Reshaping an antibody Fv against a bacterial HIT domain-containing protein

The binder, an antibody Fv, covered a surface of a bacterial HIT domain-containing protein made of a proline-bearing loop, the charged strands beside it, the end of a helix and neighbouring loops.

Target: MPYQYDDQNIFAKILRGEIPNQTVLETEHTLAFRDIAPKAPEHILVIPKGPYVALDHFCAEASDAEIVDFHRAVAEICKMIGAGPGDGGDGFRGITNAGENGVQEVPHYHLHILAGRPLGPMLLMR

Starting Fv: VH: QVQLQQSGPRLVRPSQTLSLTCAISGDSISLNPAYWSWIRQSPSRGLEWLGRTLYDGEWYNKYAVSVESRITVNPDTSRNQFTLQLNSVTPEDTALYYCARLPTISQISDDSFYWGQGTLVTVSS VL: QSALTQPASVSGSPGQSITISCTGTSSDGVRLYFVHWYQQHPDKAPKVLLYEVSKRASGVSSRFSGSKSGNTASLTISGLQAEDQADYHCQSFRSVSRLVFGGGTKLTVL

The predicted pose of the binder on its target:
Amino acid sequence: MPYQYDDQNIFAKILRGEIPNQTVLETEHTLAFRDIAPKAPEHILVIPKGPYVALDHFCAEASDAEIVDFHRAVAEICKMIGAGPGDGGDGFRGITNAGENGVQEVPHYHLHILAGRPLGPMLLMR
Amino acid sequence: QVQLQQSGPRLVRPSQTLSLTCAISGDSISLNPAYWSWIRQSPSRGLEWLGRTLYDGEWYNKYAVSVESRITVNPDTSRNQFTLQLNSVTPEDTALYYCARLPTISQISDDSFYWGQGTLVTVSS
Amino acid sequence: QSALTQPASVSGSPGQSITISCTGTSSDGVRLYFVHWYQQHPDKAPKVLLYEVSKRASGVSSRFSGSKSGNTASLTISGLQAEDQADYHCQSFRSVSRLVFGGGTKLTVL
Repeated sequence: MPYQYDDQNIFAKILRGEIPNQTVLETEHTLAFRDIAPKAPEHILVIPKGPYVALDHFCAEASDAEIVDFHRAVAEICKMIGAGPGDGGDGFRGITNAGENGVQEVPHYHLHILAGRPLGPMLLMR
Repeated sequence: QVQLQQSGPRLVRPSQTLSLTCAISGDSISLNPAYWSWIRQSPSRGLEWLGRTLYDGEWYNKYAVSVESRITVNPDTSRNQFTLQLNSVTPEDTALYYCARLPTISQISDDSFYWGQGTLVTVSS
Repeated sequence: QSALTQPASVSGSPGQSITISCTGTSSDGVRLYFVHWYQQHPDKAPKVLLYEVSKRASGVSSRFSGSKSGNTASLTISGLQAEDQADYHCQSFRSVSRLVFGGGTKLTVL
């Protein structure tokens, strides 16, 4: 089934200014803001301004300008929080979830940037 | 209201360990992530961040490179306090020492900053 | 010496405006994305004045404002008053995720 963007999700409302956010960075095509319920000492969400549901939707349908802008914004966020290993930071983890198995809770593509401590294994050990 | 209260000796001999305690009231050192920090101040170097501890499920420490071989910051959740230990002190460690609650980069508000009263420590024989 | 450079002293007369600069150097890996400013009166601990470049802490007069351009942050005090006489410190972060303070600026109100 093709992706259908529902513009009533909370990130769409944030982009329209209907719900406040604590902005960290805004570019022409990208918004980054603090997560309201952080899972690490540094927890920032990075979203495209366009109506993309998940990573694969964004990668398939966004313009080159949107894709470049998003990834440049990610680089800037990592520098701002001092997490990038290439700049002497202790590292970060980028997480994006899609669909039911990914446990995606907001149907607007978003990348979590998590940093500030050792973040543990990729998944809980079984 | 959050308050940080410092205690510890004000005179330490060279080669000994400087130990200071910071007790917190009005907040918990393990409730929300914050940089529970030690900073010192001298006329020649101004404010110098030494290190911090941070709770996020476990305790995580970070130290300034200039002192990392000599410093330990120890949290004590049961007493709601954290301590500084600086080993092998020399007269260059003479300074006014502060503890502080400082915010993380991404989780900050106007009530995220608190400083202790300061403790002047002299390292001399 | 500090990775954040501030002038050692600044002076002004009551009613005037003054600006205190805080400059990072790329060779020290200091970036001025998140800059905090502290005011310190004699024999007192530092107190946060501005955070995140330009946000005033609770109870701070609108005479205090902050800005950033390139790798320099600025604290501006307008309508200078005698009680503004204090030391002023900027703080940011190194590329190694460590905190760094400027050398401090002594403000004298003449």

Every structure and binding outcome here was computed, not measured. Binder residues carry H: or L: for the heavy or light chain, target residues have no prefix, and numbering is sequential along each chain.

At the start, CDR-H3 hydrogen-bonded to R34, E42 and the backbone around P41. CDR-H2 reached P41, R117 and P118, while CDR-L1 lay against the helix at E76, K79 and M80. Each variant was compared with its parent sequence, the best design up to that point.

With the swap H:P33→F, the binder was predicted to bind more strongly. The proline in CDR-H1 had only grazed P41, whereas phenylalanine rested against P38, A40 and P41. Covering this nonpolar patch with a ring probably outweighed the loss of H:Q107's hydrogen bonds to the A40 and P41 backbone. The variant became the parent sequence.

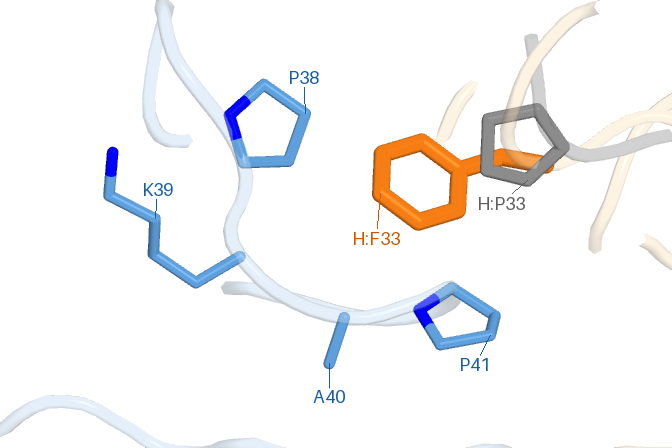
H:P33→F beside P38, K39, A40 and P41, with the old side chain gray, the new one orange and target residues blue. Each close-up shows one of several predicted models, with close polar atoms joined by dashes; the discussion ignores those that don't recur across predictions.

The H:I105→F/L:Y33→N/L:F34→Y form was expected to grip the target far less tightly. H:F105 added contacts with V24 and I44, and L:Y34 stayed on M80. However, L:N33 reached only M80, giving up the tyrosine's hydrogen bond to E76 and its packing against E76 and K79. Uncovering the helix was a plausible cause, though no swap was tested alone. None was kept.

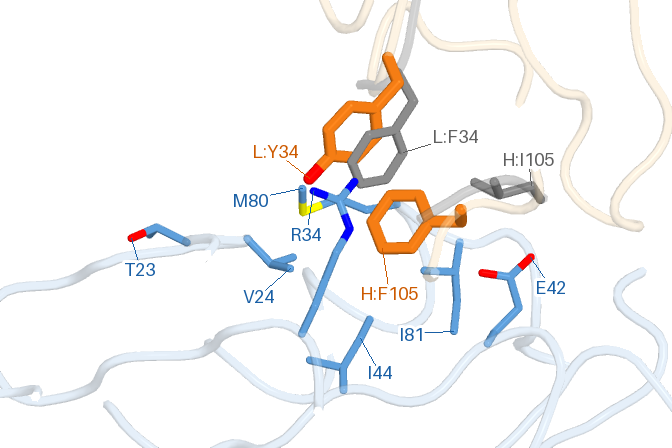
H:I105→F and L:F34→Y among V24, E42, I44, M80 and I81.

Modeling suggested that, upon H:S106→H, the binder lost much affinity. Histidine preserved this CDR-H3 position's backbone bonds to R34 and E42 and reached D35 and P38, but serine's side-chain bond to E42 vanished. The light chain's contacts shifted too, with L:Y33 losing E76. A small hydroxyl seemed to suit the acidic E42 better than a bulky ring, and serine stayed.

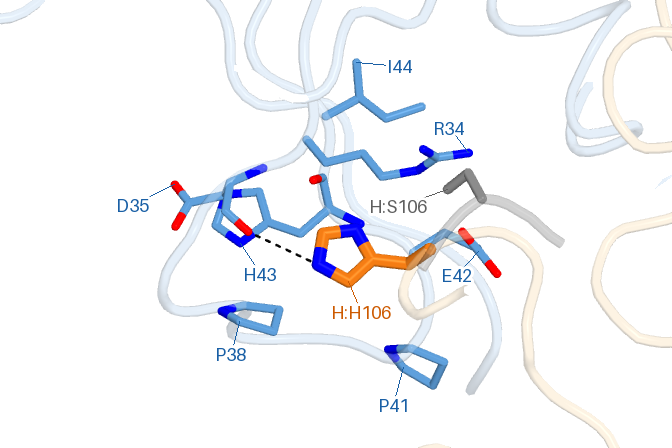
H:S106→H near R34, D35, P38 and E42.

Predicted affinity after H:D56→L/H:I105→T/L:F34→H stood far below that of the parent sequence. The original residues had supplied a salt bridge to R117 and nonpolar contact with I81 and M80. The variant could not be placed reliably on the target, so the loss of those interactions was only a likely explanation. It was dropped.

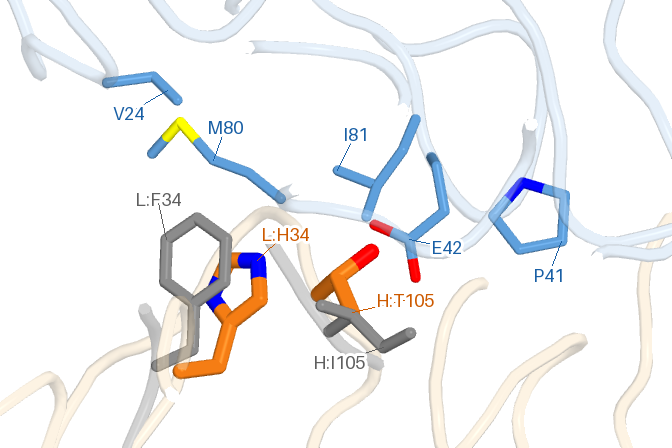
H:I105→T and L:F34→H laid onto the parent's pose, near E42, M80 and I81.

Once edited by H:Q107→A, the binder was predicted to bind less strongly. In the parent sequence, glutamine had touched P38 and hydrogen-bonded to R34 and the H43 backbone. Alanine, short and nonpolar, made no lasting contact. A new bond from H:Y35 to E42 apparently did not compensate, and glutamine was retained.

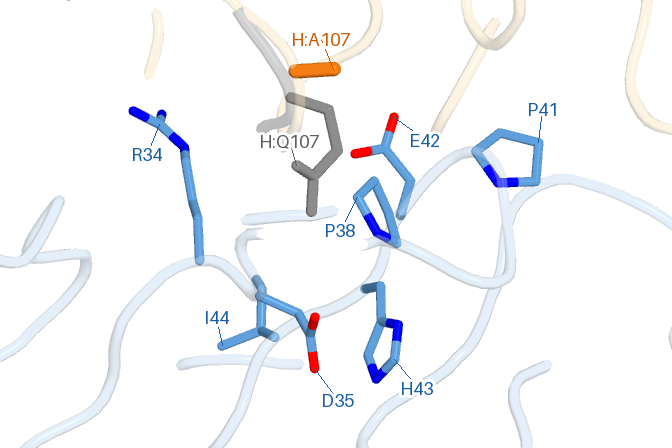
H:Q107→A with R34, P38 and H43.

The L:S95→T form gripped the target about as tightly in the model. Serine in CDR-L3 had skimmed G82 and G88, and threonine similarly skimmed D87, G88 and G89, while H:T104 lost its packing against P41. Such glancing contact probably gave an extra methyl group little to do. The parent sequence was unchanged.

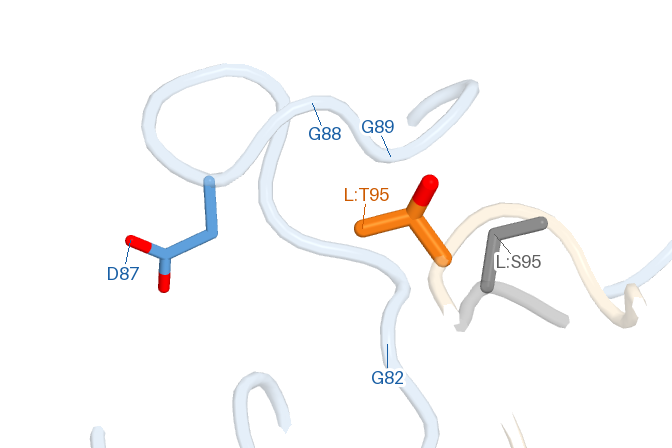
L:S95→T beside G82, D87, G88 and G89.

Upon H:I108→A/L:V30→G/L:S95→N, modeling suggested that the binder gained affinity. H:A108 kept the backbone bond to R34, L:G30 had no more lasting contact than the valine, and L:N95 only brushed G82, D87 and G88. Elsewhere, H:Q107 regained its bond to the P41 backbone. The loops may have settled more comfortably, but the contacts singled out no swap. All three entered the parent sequence.

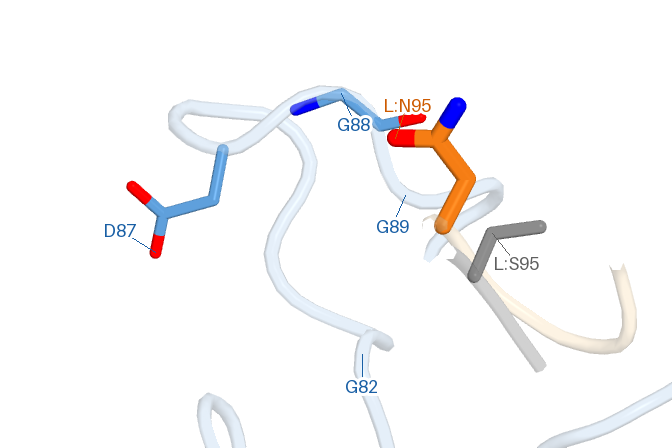
L:S95→N beside G82, D87, G88 and G89.

Computed affinity after H:D56→Y/H:Y60→W/L:V96→M fell far below that of the new parent sequence. H:Y56 spread across K39, A40, P41 and R117 and bonded to the K39 backbone, but lacked aspartate's salt bridge to R117. H:W60 still covered R117 and P118, L:M96 traded G82 for D90, and H:Q107 let go of P38 and P41. The missing charge may have outweighed the wider packing, although the other swaps could have contributed. The variant was set aside.

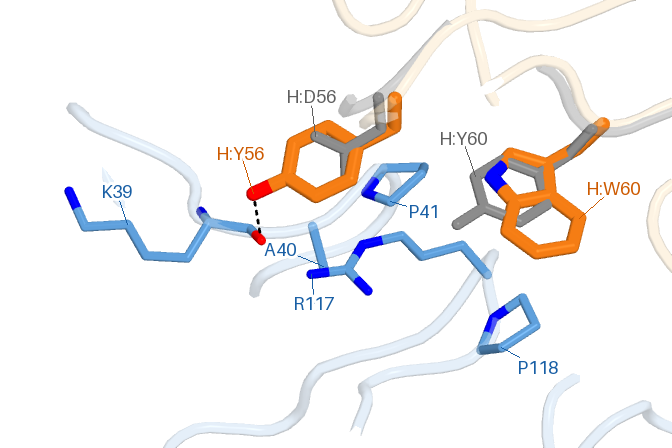
H:D56→Y and H:Y60→W with K39, A40, P41, R117 and P118.

With H:T104→R, the binder was expected to bind far less strongly. Arginine touched P41 and bonded to its backbone just as threonine had. Its neighbours, however, lost contacts: H:Q107 with P38 and P41, and H:A108 with R34. The long, charged side chain probably disturbed CDR-H3 more than new light-chain bonds to I81 and D90 could offset. Threonine stayed.

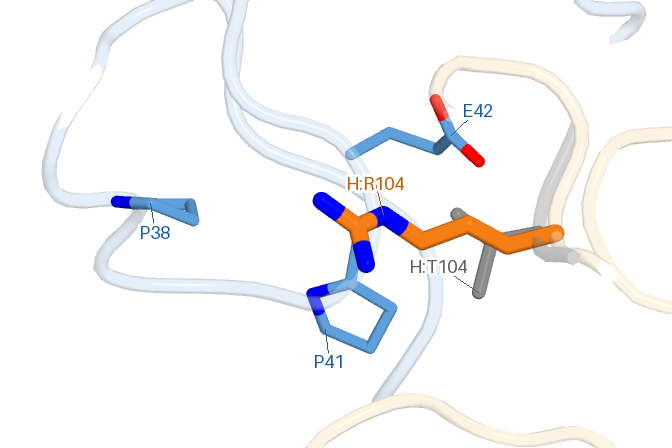
H:T104→R near P38, P41 and E42.

The H:D56→V form was predicted to grip the target far less tightly. Aspartate had paired with the positive R117, which an uncharged valine cannot do. No dependable pose emerged to show the new contacts, but this swap isolated the position and supported the inference that the salt bridge mattered. Aspartate was kept.

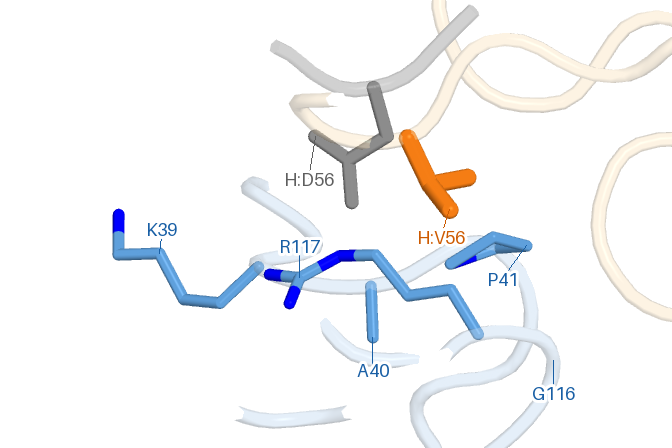
H:D56→V laid onto the parent's pose, near K39, P41 and R117.

Modeling indicated that, upon L:K55→D, the binder roughly retained its affinity. The CDR-L2 lysine had sat near the like-charged R34, and aspartate removed that repulsion without forming a stable contact of its own. L:N95 gained a bond to the D87 backbone while H:Q107 lost P38 and P41, so the effects may have cancelled. The swap was not carried forward.

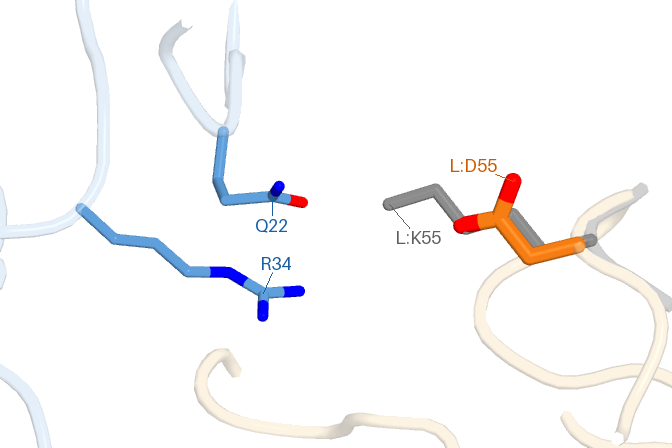
L:K55→D with Q22 and R34.

Expected affinity after H:F33→W/H:Y60→L/H:T104→F lay far below that of the parent sequence. H:F33 and H:T104 had both rested on P41, and H:Y60 on R117 and P118. Two larger residues might have crowded P41 while leucine removed an aromatic face from R117, but without a trustworthy pose this remained conjecture. The swaps were discarded.

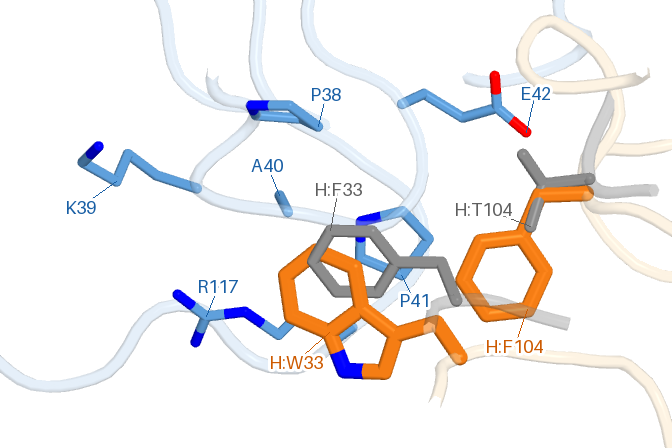
H:F33→W and H:T104→F around P38, A40, P41 and E42.

Edited by H:F33→P/H:Q107→R/H:A108→L, the binder was predicted to bind about as strongly. Proline again only grazed P41, and H:R107 kept P38 but lost the bond to P41. H:L108 packed against R34 in place of a backbone bond, and H:I105 gained a backbone bond to R34. These new contacts may have balanced the loss of the ring. The parent sequence stood.

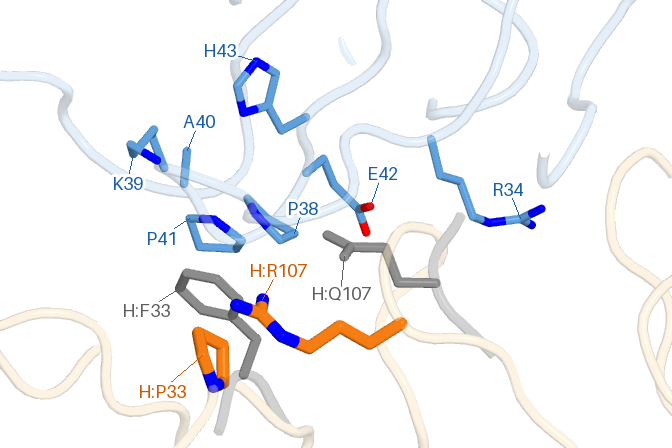
H:Q107→R and H:F33→P with R34, P38, A40 and P41.

The H:L54→V form held the target less tightly in the model. Leucine in CDR-H2 had pressed against P41, which the shorter valine scarcely reached, and H:Q107 shifted from P38 and P41 to R34. Both side chains are hydrophobic, so reach was the likely difference. Leucine remained.

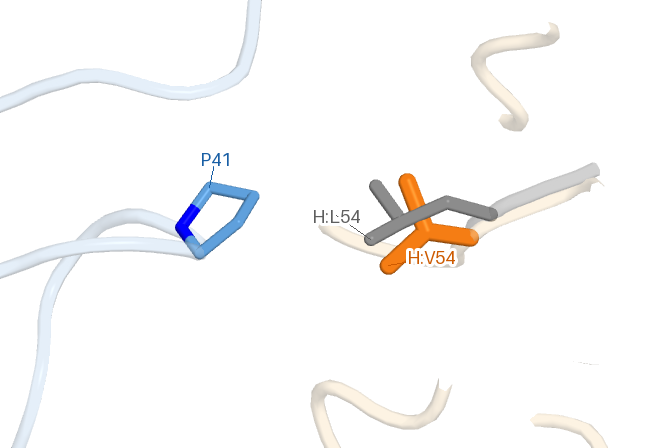
H:L54→V beside P41.

The best design overall carried H:P33→F/H:I108→A/L:V30→G/L:S95→N. Its predicted binding was far better than that of the starting Fv, and its interface was modeled with moderate confidence.

Final Fv: VH: QVQLQQSGPRLVRPSQTLSLTCAISGDSISLNFAYWSWIRQSPSRGLEWLGRTLYDGEWYNKYAVSVESRITVNPDTSRNQFTLQLNSVTPEDTALYYCARLPTISQASDDSFYWGQGTLVTVSS VL: QSALTQPASVSGSPGQSITISCTGTSSDGGRLYFVHWYQQHPDKAPKVLLYEVSKRASGVSSRFSGSKSGNTASLTISGLQAEDQADYHCQSFRNVSRLVFGGGTKLTVL

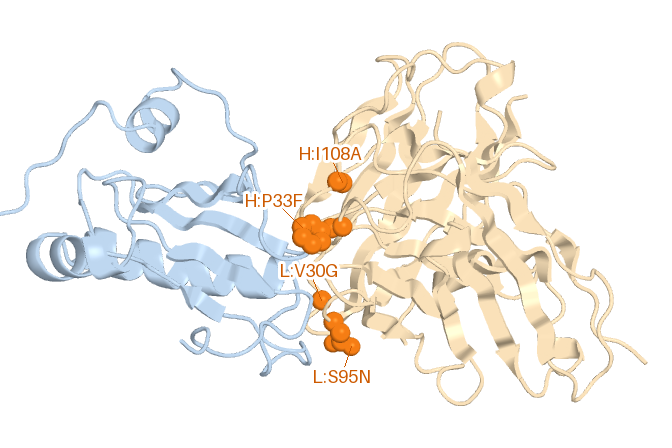
The whole final complex, with the target pale blue, the binder pale orange and side chains that differ from the start as orange spheres.

The predictions favored a binder that enclosed the P38 to P41 loop with phenylalanine at H:33, leucine's reach at H:54 and a compact threonine at H:104. In CDR-H3 they favored backbone bonds to R34 and E42, a small hydroxyl at H:106 and a long polar side chain at H:107. They preferred an acidic residue facing R117 at H:56, where every variant lacking it fared far worse. Support for tyrosines at H:60 and L:33, and for small residues at H:108 and L:30, came only from combined swaps, while L:55 and L:95 appeared tolerant. The changes to avoid were removing the H:56 charge, shortening H:54 or H:107, and adding bulk at H:104 or H:106, even where the larger residue touched more of the target.